Engineer: The site on this target, a DUF2383 domain-containing protein from Sphingobacteriales, mixes nonpolar side chains with acids and amides along a mostly helical surface. A binder has to cover the greasy parts without stripping water from polar groups that then find no partner.

The target sequence is MKSINVKQITNLHNDALRGLDFYAQELTILQERLEEIAADNTGKEVLEKVEHFQNQFIIHRQQIDDLRHYLHANLKTIEVQITENTGFVTESSLDKNKNLYEQYVTEENIFNEMHHEFNRFAAEWM

The starting minibinder, 81 residues long, is SSAEEESPEEREKLWEILKRMYRRQHYRLKRKGASREAYRMLARFIVKILEKRGMDKKEFLRSLGYSEEEAEEIIDMAEEN

This is the structural model for those sequences.
């Protein structure tokens, strides 16, 4: 039996959810900057890069939405388990928590890499 | 950044580039079973560029094969708060 603090699990879910909210807001800002660059430039080179970043923003938006859904679902499952099973949480729910948090950290890392890449592009064309 | 009149050639080139972008991205979204928010992001991207360049949004969407009603739905989605 693995020793895990239910409050710690809940805090990890909530930390990830707050982080995903932050990155969703960042995407809105990046989208607006991309729109400005695309509207002010007609060159094929710049517009190909604009399409690349538009695709990246859409991929990240979908991943953020998916992770939020899974985090909320797993948190709900854990809350039911605690209430109905006298404080026990299944090993499956614990494994999902660890996996989802790792996915969030991966998304955070990839998002930040894309954000830095976008800033370099924006500096060149804004 | 400076306001300047666009030549007809530059305008037509941008128009065709935007059509290719839209078709390619829309195809990817359809294949993935993407969320409504992803479709809205694509629609917003195109609509905002067209607006800033003074291009007709309905004409653009109609040129892609959408009906008048479909074009209006896409524009409405793009303009949601």
């Amino acid at each position: 039996m693995k020793s895990i603090n239910v409050k710690q699990i809940t805090n990890l879910h909530n930390d990830a959810l707050r982080g995903l909210d932050f990155y969703a807001q960042e995407l809105t800002i990046l989208q607006e900057r991309l729109e400005e660059i695309a509207a002010d430039n007609t060159g094929k080179e710049v517009l190909e890069k604009v399409e690349h970043f538009q695709n990246q923003f859409i991929i990240h938006r979908q991943q953020i939405d998916d992770l939020r859904h899974y985090l909320h679902a797993n948190l709900k499952t854990i809350e039911v388990q605690i209430t109905e099973n006298t404080g026990f949480v299944t090993e499956s729910s614990l494994d999902k928590n660890k996996n989802l948090y790792e996915q969030y950290v991966t998304e955070e890392n990839i998002f930040n890499e894309m954000h830095h890449e976008f800033n370099r592009f924006a500096a060149e064309w804004m | 950044s400076s306001a300047e009149e666009e030549s007809p050639e530059e305008r037509e080139k941008l128009w065709e580039i935007l059509k290719r972008m839209y078709r390619r991205q829309h195809y990817r979204l359809k294949r993935k079973g993407a969320s409504r928010e992803a479709y809205r992001m694509l629609a917003r991207f195109i609509v905002k560029i067209l607006e800033k360049r003074g291009m007709d949004k309905k004409e653009f969407l109609r040129s892609l094969g959408y009906s008048e009603e479909e074009a209006e739905e896409i524009i409405d989605m793009a303009e949601e708060n």

Analyst: Every structure here is computed, and the effect of each replacement is inferred from a prediction, not measured. The binder begins with its first helix against target Leu47, Glu51, Asn55 and Ile58, and its second reaching from target Arg61 to Glu35 and Ala39. Each trial is compared with the parent sequence, the best design up to that point.

Engineer: Would Met41Arg with Arg44Gln, both in the binder's second helix, make it bind any differently?

Analyst: Yes, far more weakly in the prediction, so neither is kept. Binder Met41 lies against target Phe57 and Arg61, while binder Arg44 forms a salt bridge with target Glu35. The variant has no reliable placement. Putting a positive charge near the target's arginine and removing an ion pair could both hurt, but their effects cannot be separated.

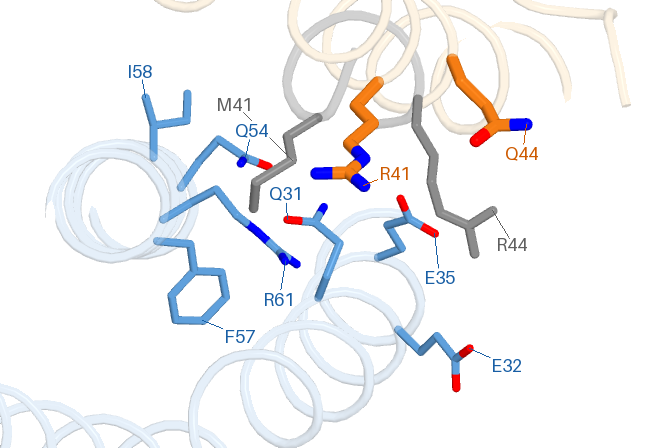
Met41Arg and Arg44Gln near target Glu35, Phe57 and Arg61, with old side chains gray, new ones orange and target residues blue. Throughout, dashed lines are the polar contacts of just the one model drawn; only those that persist from model to model count as bonds in the text.

Engineer: How would you classify Met21Lys, in the first helix: binding increased, decreased or unchanged?

Analyst: Predicted binding is greatly decreased, and the parent sequence stays. Binder Met21 rests on target Leu47 and Glu51, whereas the lysine variant cannot be positioned with confidence. Lysine might seem a partner for that glutamate, but burying its charge beside a leucine probably costs too much.

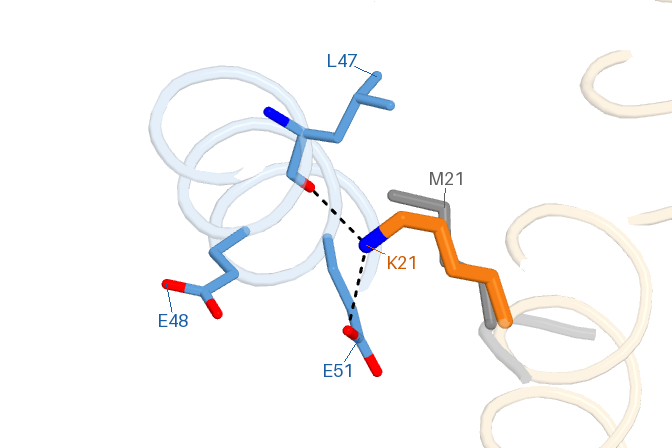
Met21Lys beside target Leu47, Glu48 and Glu51.

Engineer: Does binding rise after Arg44His, Phe45His and Ile49Tyr, along the second helix?

Analyst: No, it is predicted to fall steeply, and the set is dropped. Besides the Arg44 salt bridge, the binder gives up Phe45, which meets target Leu34, Val50 and Gln54, and Ile49, which meets target Ala38. No dependable arrangement emerges. More polar rings may suit this largely nonpolar patch poorly, though no single replacement can be blamed.

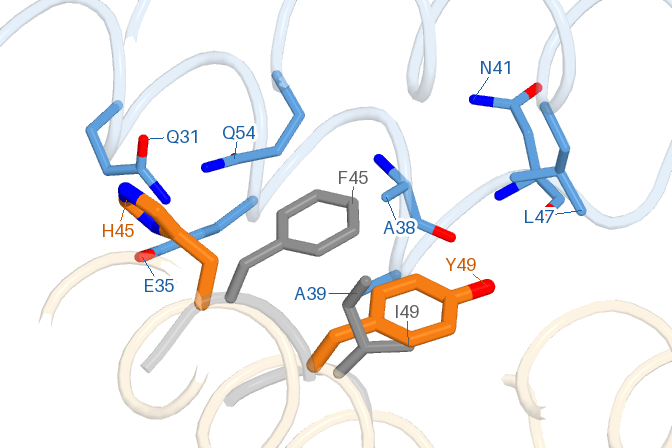
Phe45His and Ile49Tyr, overlaid on the parent's pose, near target Glu35, Ala38 and Gln54.

Engineer: Is binding worse or better with Lys32Leu and Glu37Gln?

Analyst: Neither; it is modelled as about the same, so the parent stands. Binder position 32, in the first helix, has no lasting target contact either way. In the second helix, Gln37 leans on target Arg61 as the glutamate does, suggesting its charge is dispensable. New contacts elsewhere, including a salt bridge from binder Lys52 to target Asp40, bring no net benefit.

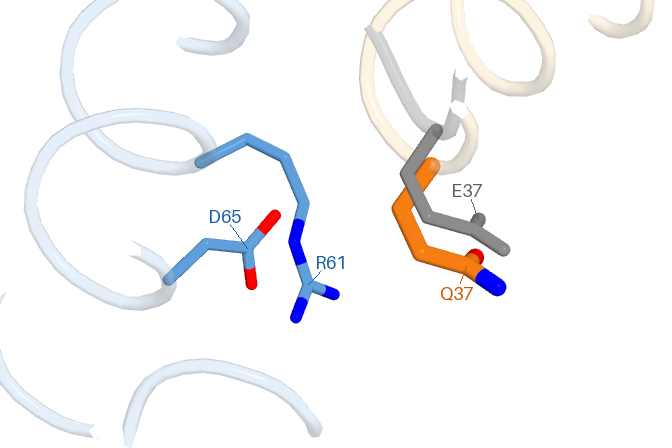
Glu37Gln with target Arg61 and Asp65.

Engineer: Would the Arg53Val variant bind less well than the parent sequence?

Analyst: No, about as well by prediction, and it is not adopted. Arg53, in the binder's second helix, lies against target Ala39 and hydrogen-bonds to its backbone. Valine's short side chain cannot make that bond and only grazes the alanine, so this contact seems to contribute little.

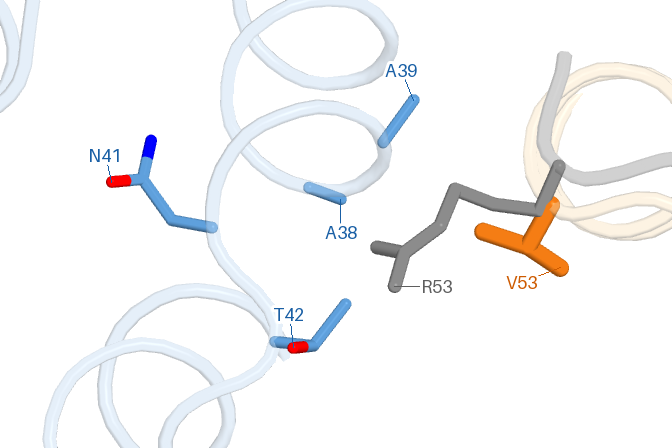
Arg53Val near target Ala38, Ala39 and Thr42.

Engineer: Would Met21Ile leave binding any different?

Analyst: No, the computed binding is essentially the same, and methionine stays. Binder Ile21 keeps the contact with target Glu51 but loses target Leu47, while binder Met41 gains a backbone hydrogen bond to target Gln31. Set beside the lysine trial, this suggests the position tolerates a new nonpolar shape more readily than a positive charge.

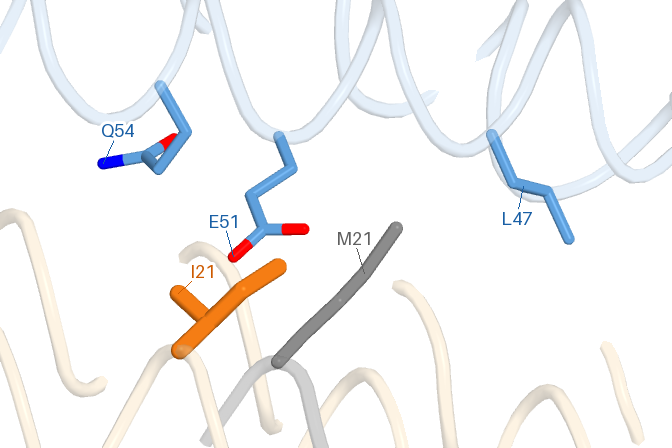
Met21Ile with target Leu47, Glu51 and Gln54.

Engineer: Take Gln25Arg with Lys32Glu, both in the first helix. Is binding increased, decreased or unchanged?

Analyst: Decreased, according to the prediction, so both are discarded. Binder Gln25 sits against target Asn55, and binder Lys32 has no regular partner on the target. The variant's placement is uncertain. A long, charged arginine may fit badly there, but the charge reversal at 32 could also matter.

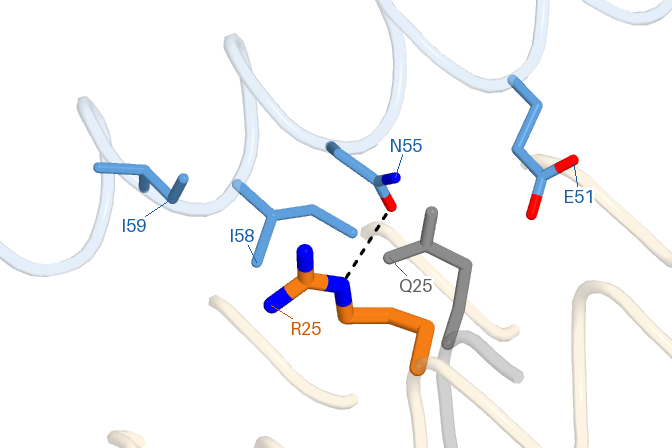
Gln25Arg near target Glu51, Asn55 and Ile58.

Engineer: Does binding rise after Gln25Ser alone?

Analyst: No, it stays flat in the model, and the parent is retained. The short serine gives up the contact with target Asn55 and finds no consistent substitute. Glutamine apparently adds little at this binder position.

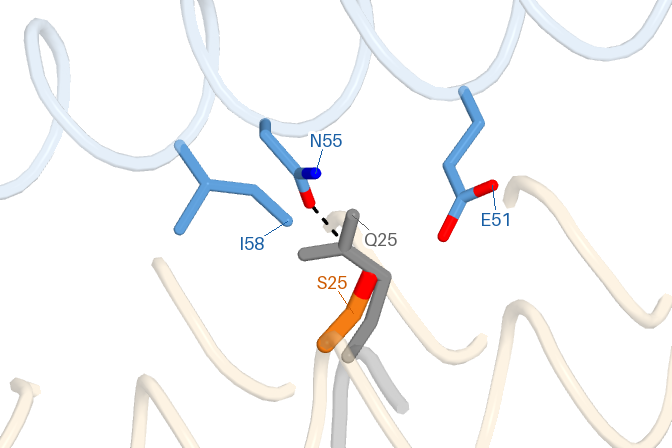
Gln25Ser with target Glu51, Asn55 and Ile58.

Engineer: Is binding worse or better with Leu42Ser, in the second helix?

Analyst: Far better, as predicted, and this becomes the parent sequence. Leucine and serine both merely brush target Gln54 and Ile58. Binder Met41 gains a backbone hydrogen bond to target Gln31, and binder Gln25 stops packing against target Asn55. That same bond appears with Met21Ile without benefit, so the contacts do not explain the gain.

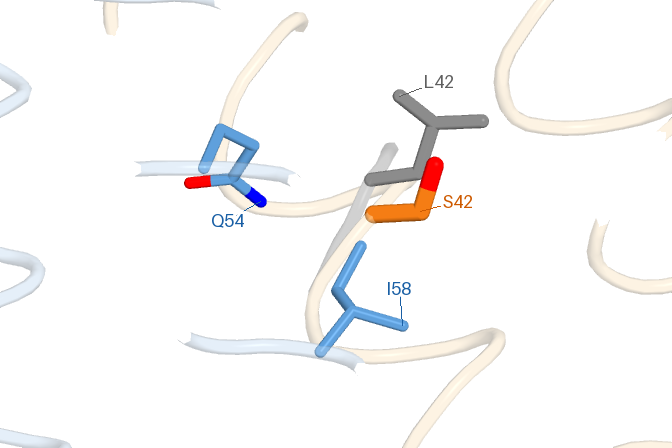
Leu42Ser beside target Gln54 and Ile58.

Engineer: Would a variant with Leu14Ile, Met21Arg and Arg24Tyr, all in the first helix, bind less well?

Analyst: Yes, it is expected to bind far less well and is set aside. In the parent, binder Leu14 skims target Leu47, while binder Met21 touches target Glu51 and binder Arg24 pairs with its charge. The variant gives no trustworthy pose. Losing that salt bridge and again putting a positive charge at 21 are both plausible causes.

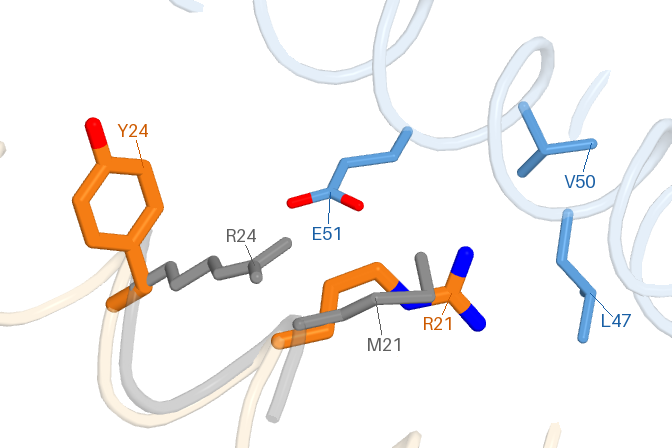
Met21Arg and Arg24Tyr near target Leu47, Val50 and Glu51.

Engineer: Would Glu6Leu with Phe45Leu bind any differently from the parent?

Analyst: Yes, more strongly in the prediction, and both carry forward. In a binder loop, Leu6 settles against target Thr42, which the glutamate hardly reaches. Binder Leu45 keeps target Glu35, Val50 and Gln54 but sheds the ring's contacts with target Gln31 and Leu34. Among other shifts, binder Arg28 gains a salt bridge to target Glu51. Either leucine might improve the fit, since neither is tested alone.

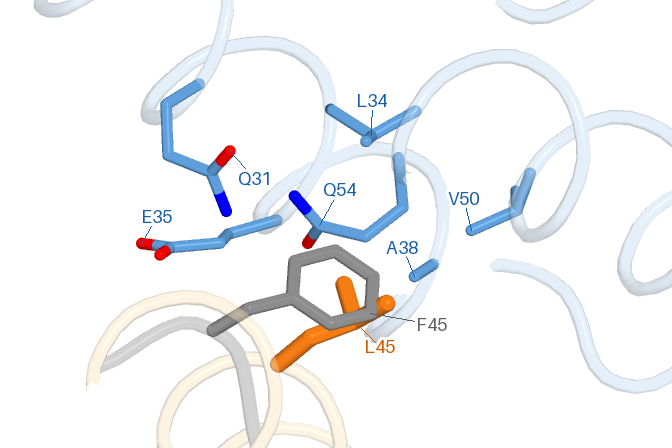
Phe45Leu among target Leu34, Glu35, Val50 and Gln54.

Engineer: Classify Gln25Gly, Ala38Arg and Leu45Met together: increased, decreased or unchanged binding?

Analyst: Sharply decreased in the model, so none is kept. Binder Gly25 loses the glutamine's contacts with target Glu51 and Asn55. Yet binder Arg38, in the second helix, engages target Ile58, Gln62 and Asp65, where alanine only grazes Ile58, and binder Met45 adds target Leu34 and Ala38. Glycine may loosen the first helix, and binder Glu37 also leaves target Arg61. Added contacts need not mean a better interface.

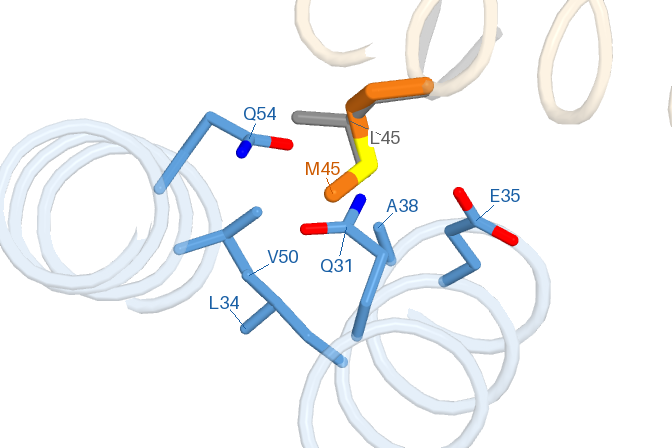
Leu45Met among target Leu34, Glu35, Ala38, Val50 and Gln54.

Engineer: Does binding rise after Leu14Phe and Arg28Ser, in the first helix?

Analyst: No, predicted binding holds level, and the parent stays. The larger binder Phe14 rests on target Thr42 and Leu47, which leucine scarcely meets. Binder Ser28 loses arginine's salt bridge to target Glu51 and its contact with target Asn55, and binder Ile17 leaves target Leu47. Gains and losses may cancel, or all may be minor.

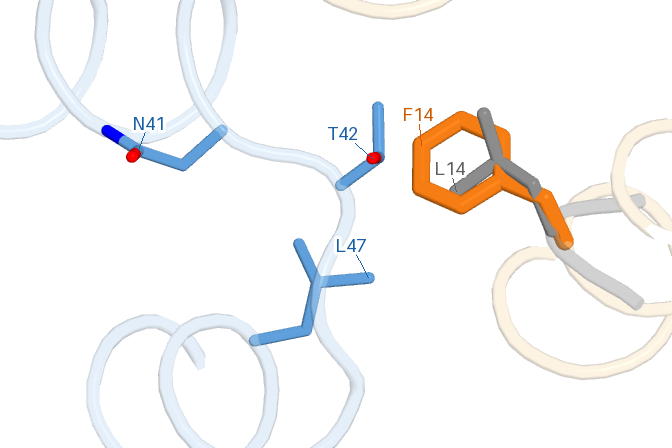
Leu14Phe near target Asn41, Thr42 and Leu47.

Engineer: Is binding worse or better with Met21Ile, Gln25Leu and Ser42Leu?

Analyst: Better by prediction, giving a new parent sequence. Binder Ile21 keeps its contact with target Glu51. Binder Leu25 trades a hydrogen bond to target Asn55 for packing across target Glu51, Gln54 and Asn55, while the restored binder Leu42 remains marginal to target Gln54 and Ile58. Even polar side chains have carbon stems that leucine can cover. That makes Leu25 a plausible contributor, since isoleucine at 21 is neutral and serine at 42 preferred in the starting design, but this trial does not isolate it.

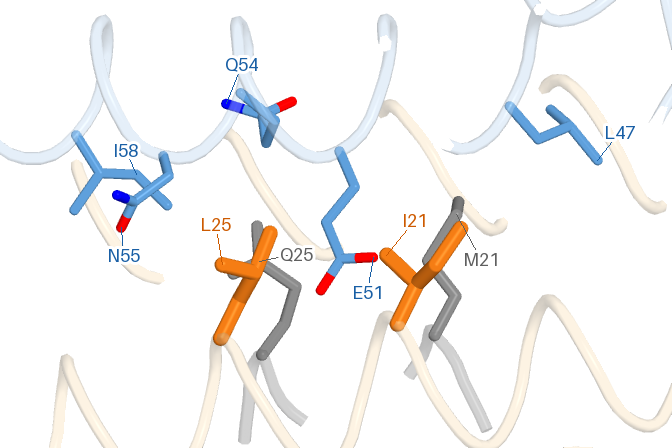
Gln25Leu and Met21Ile with target Leu47, Glu51, Gln54 and Asn55.

Engineer: Would the variant carrying Leu29Ile, Ala34Tyr and Asp76Glu bind less well?

Analyst: No, it is predicted to bind better, and all three are kept. Ile29, in the binder's first helix, preserves leucine's contact with target Ile58. In the following loop, Tyr34 covers target Ile58 and Gln62, where alanine just brushes Gln62, and binder Ser35 gains a hydrogen bond to that glutamine. Position 76, in the fourth helix, makes no persistent target contact either way. The broad ring is a likely contributor, though the credit belongs to the set.

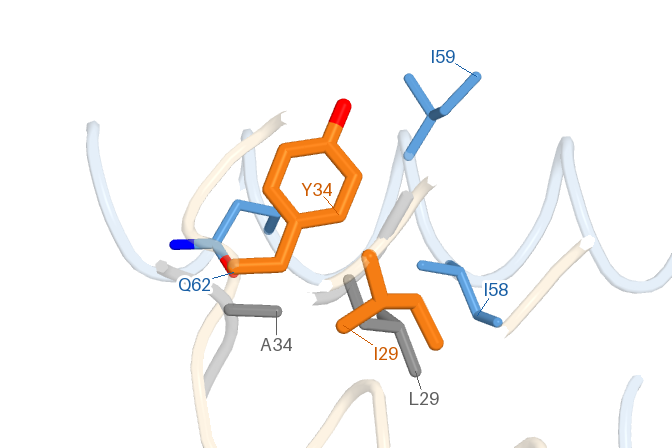
Ala34Tyr and Leu29Ile near target Ile58, Ile59 and Gln62.

Engineer: Would Leu45Ile change how the binder holds the target?

Analyst: No, modelled binding hardly differs, so leucine remains. Binder Ile45 keeps target Glu35 and Gln54 and exchanges target Val50 for Leu34 and Ala38, while binder Arg44 loses a salt bridge to target Glu32. This patch seems to accept either branched shape.

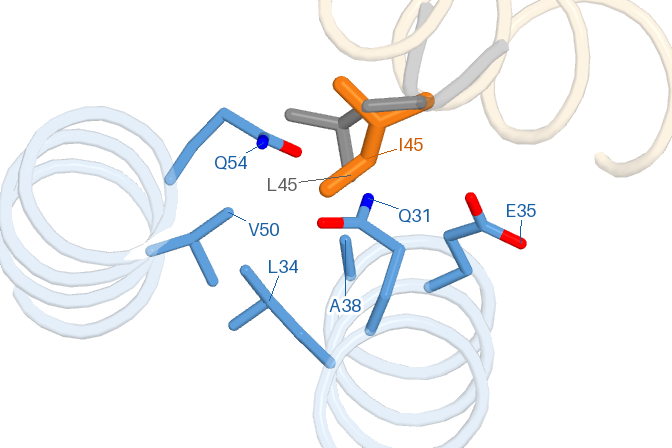
Leu45Ile among target Leu34, Glu35, Ala38, Val50 and Gln54.

Engineer: With Leu6Gln, Leu25Lys and Leu42Phe, is binding increased, decreased or unchanged?

Analyst: Greatly decreased in the prediction, and the parent stands. Binder Gln6 lets go of target Thr42, and binder Phe42, like leucine, makes only glancing contact. Binder Lys25 replaces leucine's broad packing with a salt bridge to target Glu51, but binder Arg24 loses its own bridge to that acid. Binder Ile17 and Ile29 also leave target Leu47 and Ile58. The lysine may compete for an occupied partner, although the other replacements could share the blame.

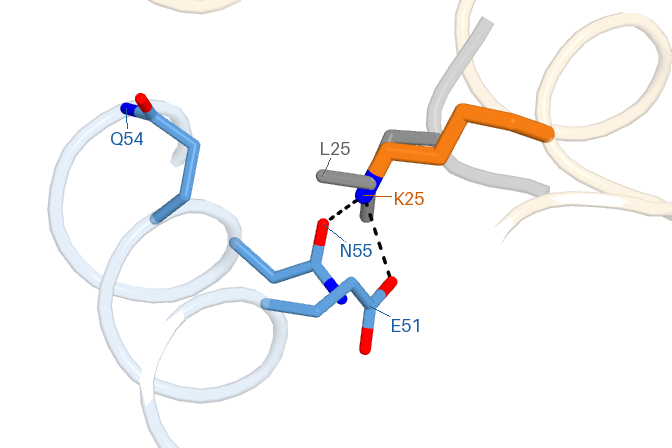
Leu25Lys beside target Glu51, Gln54 and Asn55.

Engineer: Which design comes out best overall?

Analyst: The one carrying Glu6Leu, Met21Ile, Gln25Leu, Leu29Ile, Ala34Tyr, Phe45Leu and Asp76Glu, with position 42 back to leucine. Its interface is confidently modelled, and its predicted binding is far better than the starting design's.

Its sequence is SSAEELSPEEREKLWEILKRIYRRLHYRIKRKGYSREAYRMLARLIVKILEKRGMDKKEFLRSLGYSEEEAEEIIEMAEEN

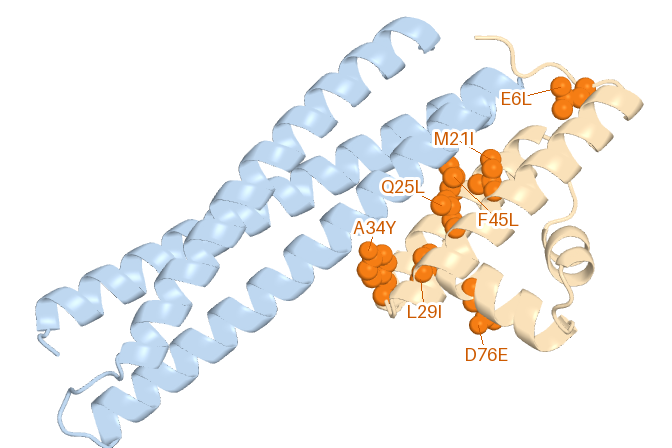
The final complex, with the target pale blue, the binder pale orange and side chains that differ from the start as orange spheres.

Engineer: What does this target want from a binder?

Analyst: The predictions favor a nonpolar stripe at binder positions 17, 21, 25 and 29, running from target Leu47 to Ile58. On the second helix, they favor Met41 against target Phe57, Ile58 and Arg61, leucine or isoleucine at 45 near target Glu35 and Gln54, and Ile49 on target Ala38. Binder Leu6 and Tyr34 extend the cover to target Thr42 and Gln62, though each arrives with other replacements.

Around that core, the favored design pairs binder Arg24 with target Glu51, binder Arg44 and Lys48 with target Glu35, and binder Ser35 with target Gln62. Binder positions 37 and 53 appear tolerant, and the benefit of serine at 42 in the starting design remains unexplained.

The clearest thing to avoid is a positive charge at binder position 21. Combined trials also caution against positive charge at 25 or 41, glycine at 25, and polar rings at 45 and 49. Despite the target's acids, the predictions favor keeping basic side chains beside the nonpolar core and out of its middle.